Target, a YceI family protein from Terrimonas ferruginea: MKRITGMALLLLTMMACNKKDDKDTSYKLDATTSKAYWKGSAPDHHHTGSLQVKGDFTIDENGMINGGSFTMPISSIENFDLQGPEKQMLLDHLQSITFFNMLVHPEASYEITHVEAYTGEEGIANANYKLTGMFTLLGNTRVLSFPIRISRTNDQLLAQAVFSFNRLDWGMGAFNDPTQGLYILPDINIILDIAARKK

Starting binder, a 77-residue minibinder: MSEELERLREMFEDEDIDIDVFFDSTYEFYLEFRREIRRAVRRRNRRRALEAQEALAEIFYLHYRFLVRNGIPHQAF

The predicted pose of the binder on its target:
Amino acid sequence: MKRITGMALLLLTMMACNKKDDKDTSYKLDATTSKAYWKGSAPDHHHTGSLQVKGDFTIDENGMINGGSFTMPISSIENFDLQGPEKQMLLDHLQSITFFNMLVHPEASYEITHVEAYTGEEGIANANYKLTGMFTLLGNTRVLSFPIRISRTNDQLLAQAVFSFNRLDWGMGAFNDPTQGLYILPDINIILDIAARKK
Amino acid sequence: MSEELERLREMFEDEDIDIDVFFDSTYEFYLEFRREIRRAVRRRNRRRALEAQEALAEIFYLHYRFLVRNGIPHQAF
């Protein structure tokens, strides 16, 4: 048995599970408060900031997420730790062909393909689900999974996650030689802070 | 645009260049290319926008190489 057969079957199962049911509840993210907080690091310092997260998702009768599509406009990138001209230079550099290449790839995106209950200890404290989905960055699409904590208050849903991804897997390869004076670690740390409401 | 970038490369190769003069020049060229990108996008001139952005990326590269060469902390990297 080849592993390719198992991967194809899993893909078909995920596609079938993405069908919406009449009883599903739709939620829309609050784009002004929903953020992906990023941290990029060099060996001796780091920078932090955010990207806006837009999108929507659905929850079935059992409270399980069963689909969702999200975008992060690169034009929404912010930096927290720098000031004045240095901040603007960093943001312009991040938006350039060296990193996000915003003129060619104006958005990163994520599409949920699988959700499962989670009782492990990795990621955000008290995570209750693990998301798996297709993350697209620089036009390159790869699977990305992470634990997430989802809680409800009235008609609002809050979600938080803590994870990292390797920028090299998506082709963001600048400054990747640790023997050089200009080196950026491959791992990018992410904190998600999402607020959504019923449509 | 290529004339400005070539001048900055020449200044970078000058081992006796004054540090403040180099940084003032890189910042002046950065602002010029930043304006050109905005102008090109507004005029829907994609080729010009991409060319100006590539020039801007080289300005950043020279800037950070100059910091490393001179032992100056590179906080904005």
């Amino acid at each position: 048995m080849k592993r390719i057969t198992g991967m194809a079957l899993l893909l078909l199962t995920m596609m079938a599970c993405n069908k919406k049911d009449d009883k599903d509840t739709s939620y829309k993210l609050d784009a002004t408060t929903s953020k992906a907080y990023w941290k990029g690091s060099a060996p001796d310092h780091h920078h932090t900031g955010s990207l806006q997260v837009k999108g929507d998702f659905t929850i079935d009768e059992n409270g399980m997420i069963n689909g969702g599509s999200f975008t992060m406009p690169i034009s929404s990138i912010e930096n927290f730790d720098l000031q004045g001209p240095e901040k603007q230079m960093l943001l312009d550099h991040l938006q350039s062909i060296t990193f996000f290449n915003m003129l060619v790839h104006p958005e990163a995106s994520y599409e949920i393909t699988h959700v499962e209950a989670y009782t492990g200890e990795e990621g955000i404290a008290n995570a209750n689900y693990k998301l798996t989905g297709m993350f697209t960055l620089l036009g390159n699409t790869r699977v990305l999974s992470f634990p997430i904590r989802i809680s409800r208050t009235n008609d609002q849903l809050l979600a938080q996650a803590v994870f990292s991804f390797n920028r090299l897997d998506w082709g963001m390869g600048a400054f990747n030689d640790p023997t050089q004076g200009l080196y950026i670690l491959p791992d990018i740390n992410i904190i998600l802070d999402i607020a959504a409401r019923k449509k | 645009m290529s004339e400005e970038l070539e001048r900055l490369r020449e200044m970078f190769e000058d081992e006796d260049i004054d540090i403040d003069v180099f940084f003032d020049s890189t910042y002046e060229f950065y602002l010029e290319f930043r304006r050109e990108i905005r102008r090109a996008v507004r005029r829907r001139n994609r080729r010009r926008a991409l060319e100006a952005q590539e020039a801007l990326a080289e300005i950043f590269y020279l800037h950070y190489r100059f910091l490393v060469r001179n032992g100056i902390p590179h906080q904005a990297f």

The site combines a helical stretch of the target (Pro85 to His93), the strand residues His45 and His47, and loops bearing Ser96, Leu103, Phe175 and Gly181 to Ile184. The binder meets it with helix 2 (Tyr27, Tyr30, Arg34), helix 3 (Leu50 to Val68) and a C-terminal tail ending in Phe77. All structures and outcomes are computed predictions, with no experimental confirmation. Each binder mutant is built from and compared with the reference, the best design up to that point.

Gln53His + Ala76His ranks lower than the starting design. On helix 3, His53 keeps the glutamine's contacts with target Ser96 and Leu103. In the tail, His76 rests on target Leu82 and Glu86, which alanine only grazes, and Gln75 gains a backbone hydrogen bond to target His45. These added contacts leave the decline unexplained.

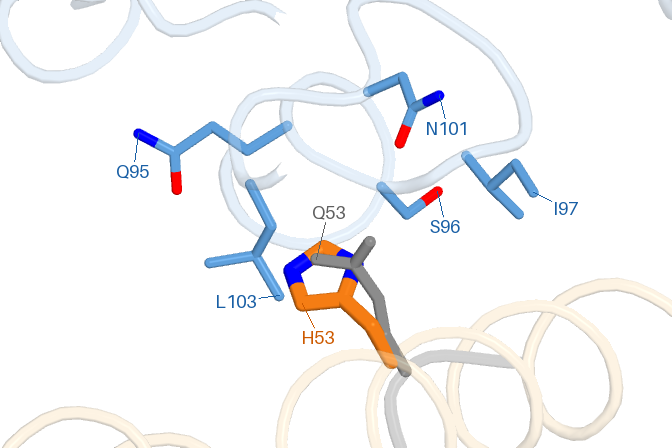
Gln53His near target Ser96, Ile97 and Leu103, with the old side chain gray, the new one orange and target residues blue. Only one of the repeated predictions is pictured each time, with dashes for its possible hydrogen bonds; the text follows the consensus of the predictions, so the two can differ.

With Arg34Trp + Gln53Asn + Glu54Gln, the modelled interface deteriorates sharply, and no reliable pose emerges. In the reference, Arg34 lies against target Gln88 and forms a salt bridge with Asp92, which neutral tryptophan cannot do. That loss is a plausible cause, although the changes beside target Ser96 and Ile97 may contribute.

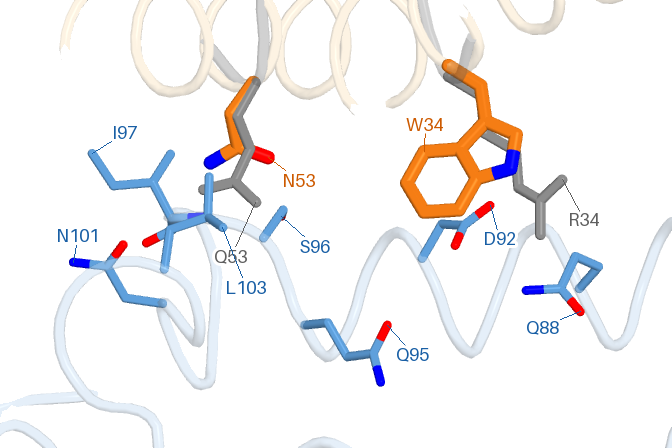
Gln53Asn and Arg34Trp laid onto the earlier pose, near target Gln88, Asp92, Ser96 and Leu103.

Arg65Met + Gln75Trp leaves the ranking essentially unchanged, and the reference stays. Met65 settles against target Leu182, which arginine scarcely reaches. Trp75 preserves the hydrogen bond to target His47, as is reasonable for a bond made by the backbone.

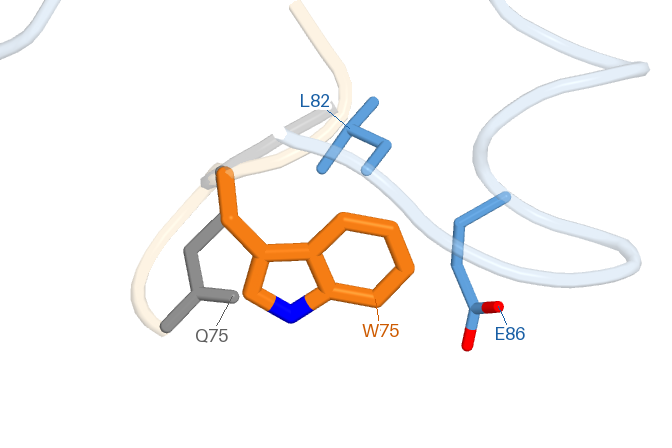
Gln75Trp beside target Leu82 and Glu86.

Arg34Phe + Val68Arg is predicted to weaken binding greatly. The binder's placement becomes uncertain, so only the old contacts offer clues. Phenylalanine removes the charge paired with target Asp92, while arginine replaces a compact nonpolar group against target Gly181 and Leu182. Either could be damaging.

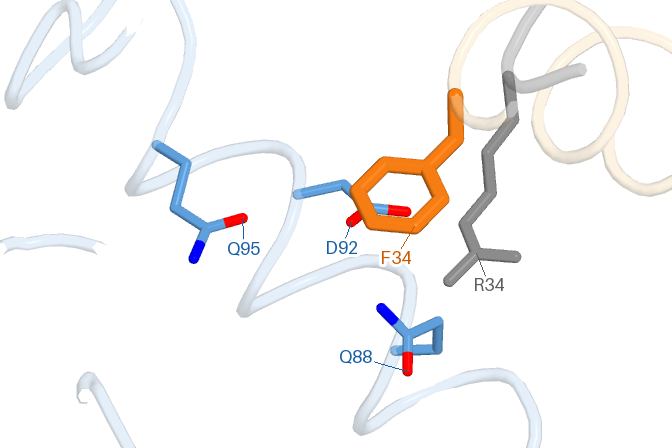
Arg34Phe with target Gln88, Asp92 and Gln95.

For Leu50Thr + Ala76Asn, predicted affinity decreases. The shorter, more polar Thr50 loses leucine's steady contact with target Leu103. Asn76 reaches target Leu82 and Glu86, but this apparently does not compensate.

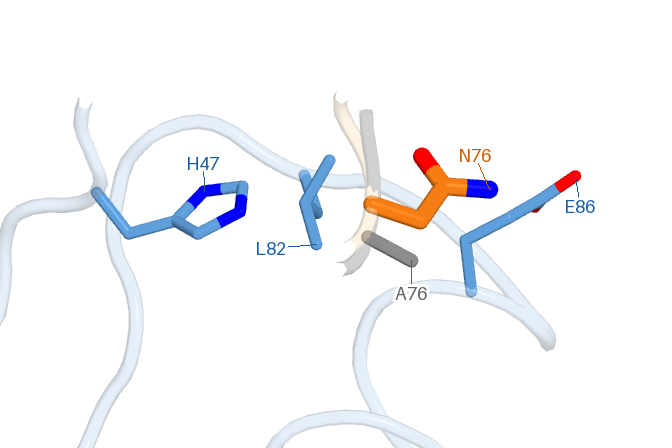
Ala76Asn among target His47, Leu82 and Glu86.

Tyr30Ile + Tyr61Arg ranks far lower and yields no dependable complex. Tyr30 normally covers target Met89 and Asp92 and hydrogen-bonds to the aspartate, a bond that isoleucine's side chain cannot supply. Arg61 also replaces the aromatic ring that meets target Phe175.

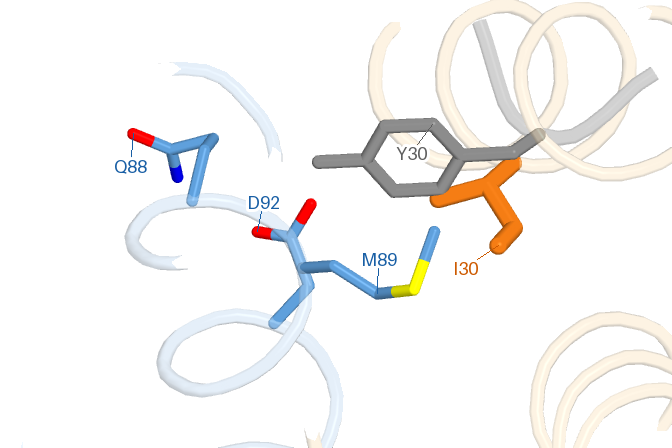
Tyr30Ile facing target Gln88, Met89 and Asp92.

The modelled interface deteriorates severely in Tyr27Ala + Gln75His + Phe77Met. Ala27 gives up the packing on target Pro85 and Met89, while His75 retains the backbone bond to target His47. Phe77 touches target Phe175, Leu182, Tyr183 and Ile184 and bonds through its backbone to His45 and His47; Met77 keeps only Ile184. The rigid ring may therefore help seat the tail, though its loss cannot be separated from that of Tyr27.

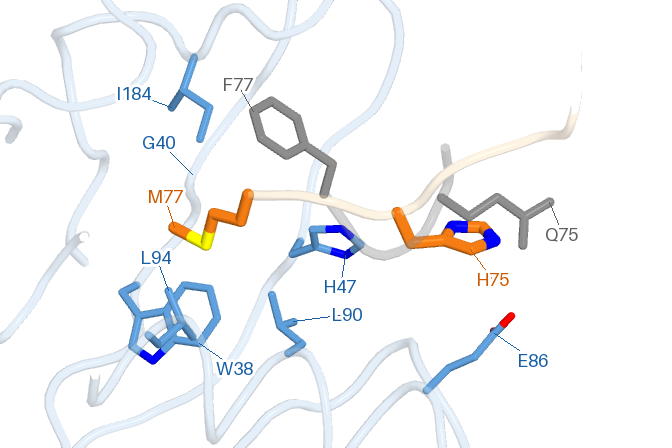
Phe77Met and Gln75His, with target residues including His47, Glu86, Leu90 and Ile184.

Leu50Ala + Tyr64Trp brings a large decrease in predicted affinity, with no trustworthy pose. Alanine is probably too short to reach target Leu103, and tryptophan may be too bulky for tyrosine's place against target His93 and Leu182.

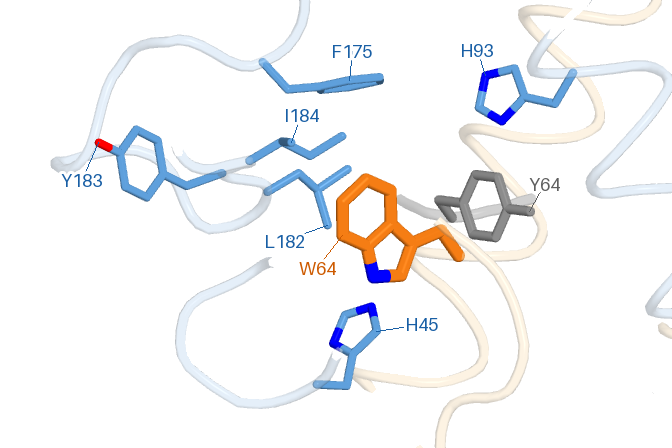
Tyr64Trp near target His93, Phe175 and Leu182.

His63Tyr + Tyr64Phe ranks higher and becomes the reference. Both helix 3 positions keep their target partners, Met89 for Tyr63 and His93 and Leu182 for Phe64. A larger ring may cover the methionine better, and dropping a hydroxyl may suit the nonpolar leucine, but the gain belongs to the pair.

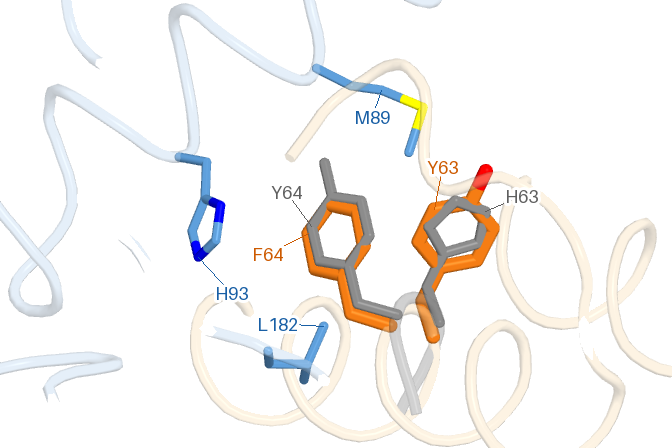
Tyr64Phe and His63Tyr against target Met89, His93 and Leu182.

Ala76Val + Phe77Tyr is predicted to weaken binding. Val76 extends alanine's contact with target Glu86 to Met89 and Leu90. Tyr77 stays on target Leu182 and Ile184 and now leans on His45, but loses the backbone bond to that histidine. Both it and binder Tyr61 part from target Phe175. The added hydroxyl may fit poorly in this largely hydrophobic spot.

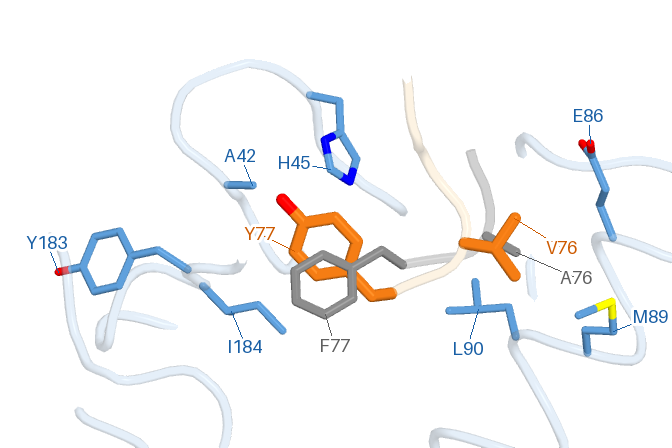
Phe77Tyr and Ala76Val near target His45, Glu86, Met89, Leu90 and Ile184.

Tyr30Phe + Leu50Ile + Ala76Gln falls far below the reference, and its docking is unresolved. Phe30 lacks the hydroxyl for bonding to target Asp92, Ile50 alters the shape offered to target Leu103, and Gln76 adds bulk where alanine meets target Glu86. Even the conservative changes could matter here.

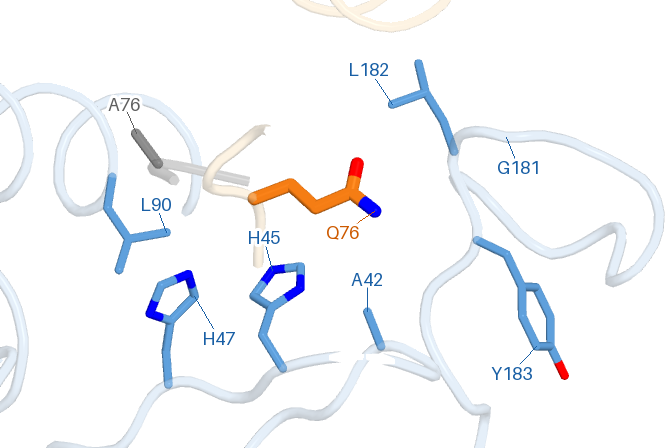
Ala76Gln laid onto the earlier pose, near target His45, His47, Leu90 and Leu182.

With Tyr30Thr + Ile37Leu, predicted affinity decreases steeply, and the binder finds no well-defined position. Threonine has a hydroxyl but probably lacks the reach to cover target Met89 and bond to Asp92. Ile37 only brushes target Leu103, making position 30 the likelier cause.

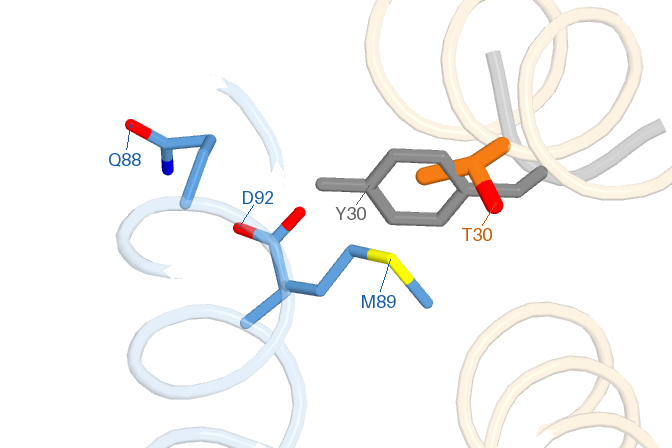
Tyr30Thr opposite target Gln88, Met89 and Asp92.

Tyr30Trp + Arg34Asn ranks lower. Trp30 keeps a hydrogen bond to target Asp92 and spreads from Met89 onto Pro85 and Gln88, while binder Tyr27 loses Pro85 and Met89. Asn34 replaces the salt bridge to Asp92 with a neutral hydrogen bond and leaves Gln88. The pose survives, unlike with the earlier position 30 replacements, consistent with a need for a large ring that can donate a hydrogen bond.

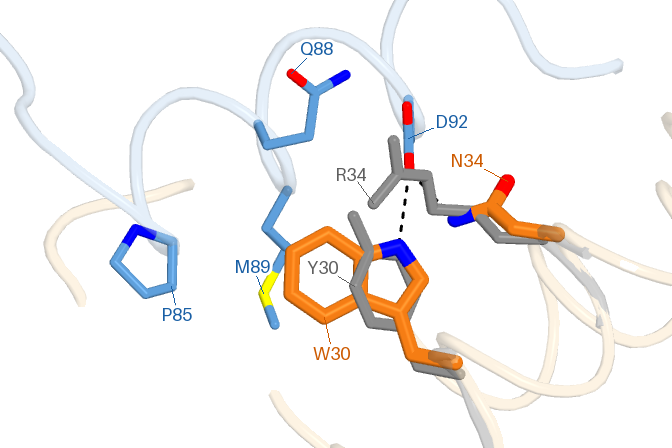
Tyr30Trp and Arg34Asn with target Pro85, Gln88, Met89 and Asp92.

The modelled interface improves with Arg44Gly + Gln53Asn + Arg65Ser, and all three mutations are carried forward. Loop position 44 has no lasting target contact before or after. Asn53 keeps target Ser96 and Leu103, and Ser65, like arginine, only skims target Leu182. Binder Tyr61 gains contact with Leu182, but the contacts otherwise say little about the improvement. Asn53 is evidently tolerated here, which casts further suspicion on Arg34Trp in the earlier mutant containing both.

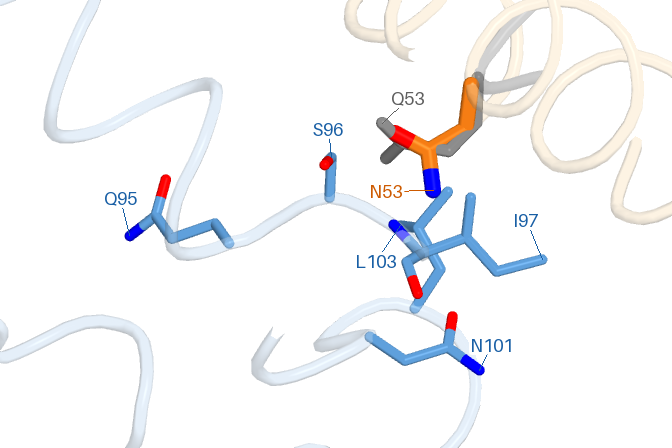
Gln53Asn beside target Ser96, Ile97 and Leu103.

His74Leu + Gln75Arg is predicted to strengthen binding and becomes the reference. His74 has no stable partner, whereas Leu74 packs against target Leu182 and forms a backbone hydrogen bond to His45. Gln75 only grazes the target in the preceding design; Arg75 bonds through its backbone to target His47 and forms a salt bridge with Glu86. Nonpolar packing and charge pairing probably secure the tail together.

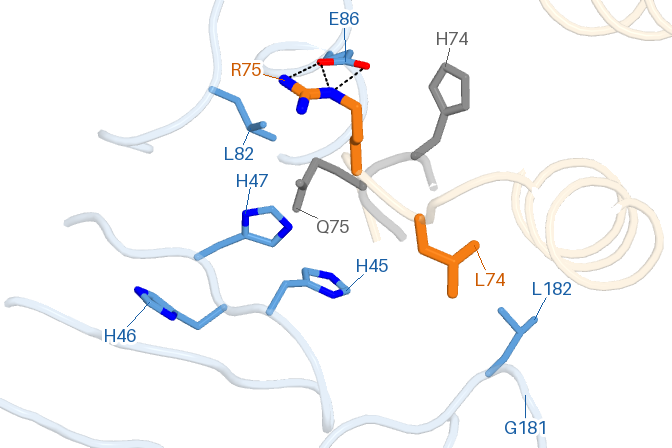
Gln75Arg and His74Leu near target His45, His47, Glu86 and Leu182.

In Arg34Val + Phe60Leu + Phe77Tyr, the modelled interface deteriorates. Val34 loses target Gln88 and the salt bridge to Asp92, while Leu60 retains phenylalanine's partners, Met89, Asp92 and His93. Tyr77 leaves the hydrophobic patch for target Gln83, and the tail's backbone bonds to His45 and His47 disappear, as does Leu74's packing. New contacts from binder Asn53 and Glu54 to target Ile97, and from Tyr27 to Met89, apparently fail to offset this.

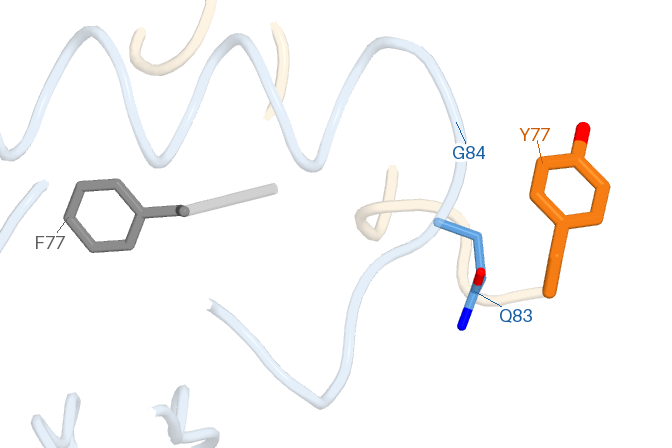
Phe77Tyr near target Gln83 and Gly84, with the old binder laid onto the new pose.

The best design overall carries Arg44Gly + Gln53Asn + His63Tyr + Tyr64Phe + Arg65Ser + His74Leu + Gln75Arg. It ranks far higher than the start, and its interface is predicted with confidence.

Final binder: MSEELERLREMFEDEDIDIDVFFDSTYEFYLEFRREIRRAVRRGNRRRALEANEALAEIFYLYFSFLVRNGIPLRAF

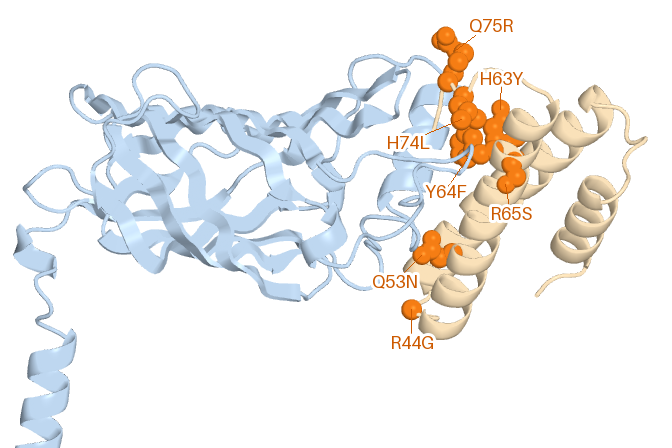
The final complex, with the target pale blue, the binder pale orange and side chains that differ from the start as orange spheres.

The predictions favor a binder that engages the target's helix and both flanks, although combined mutations leave each preference an inference. Target Asp92 is best served by a hydrogen-bonding ring and a positive charge, binder Tyr30 and Arg34. Target Met89, His93, Phe175 and Leu182 suit the aromatic face of binder Phe60, Tyr61, Tyr63 and Phe64, with compact Val68 alongside. Target Leu103 is met by binder Leu50 and Asn53. In the tail, the favored arrangement is nonpolar Leu74, positive Arg75 opposite target Glu86, small Ala76 and hydrophobic Phe77, with the backbone bonded to target His45 and His47. The predictions argue against replacing Tyr30, Arg34, Leu50 or Phe77, enlarging Ala76, and placing tryptophan at 64 or arginine at 61 or 68, since every mutant with such a change ranks lower.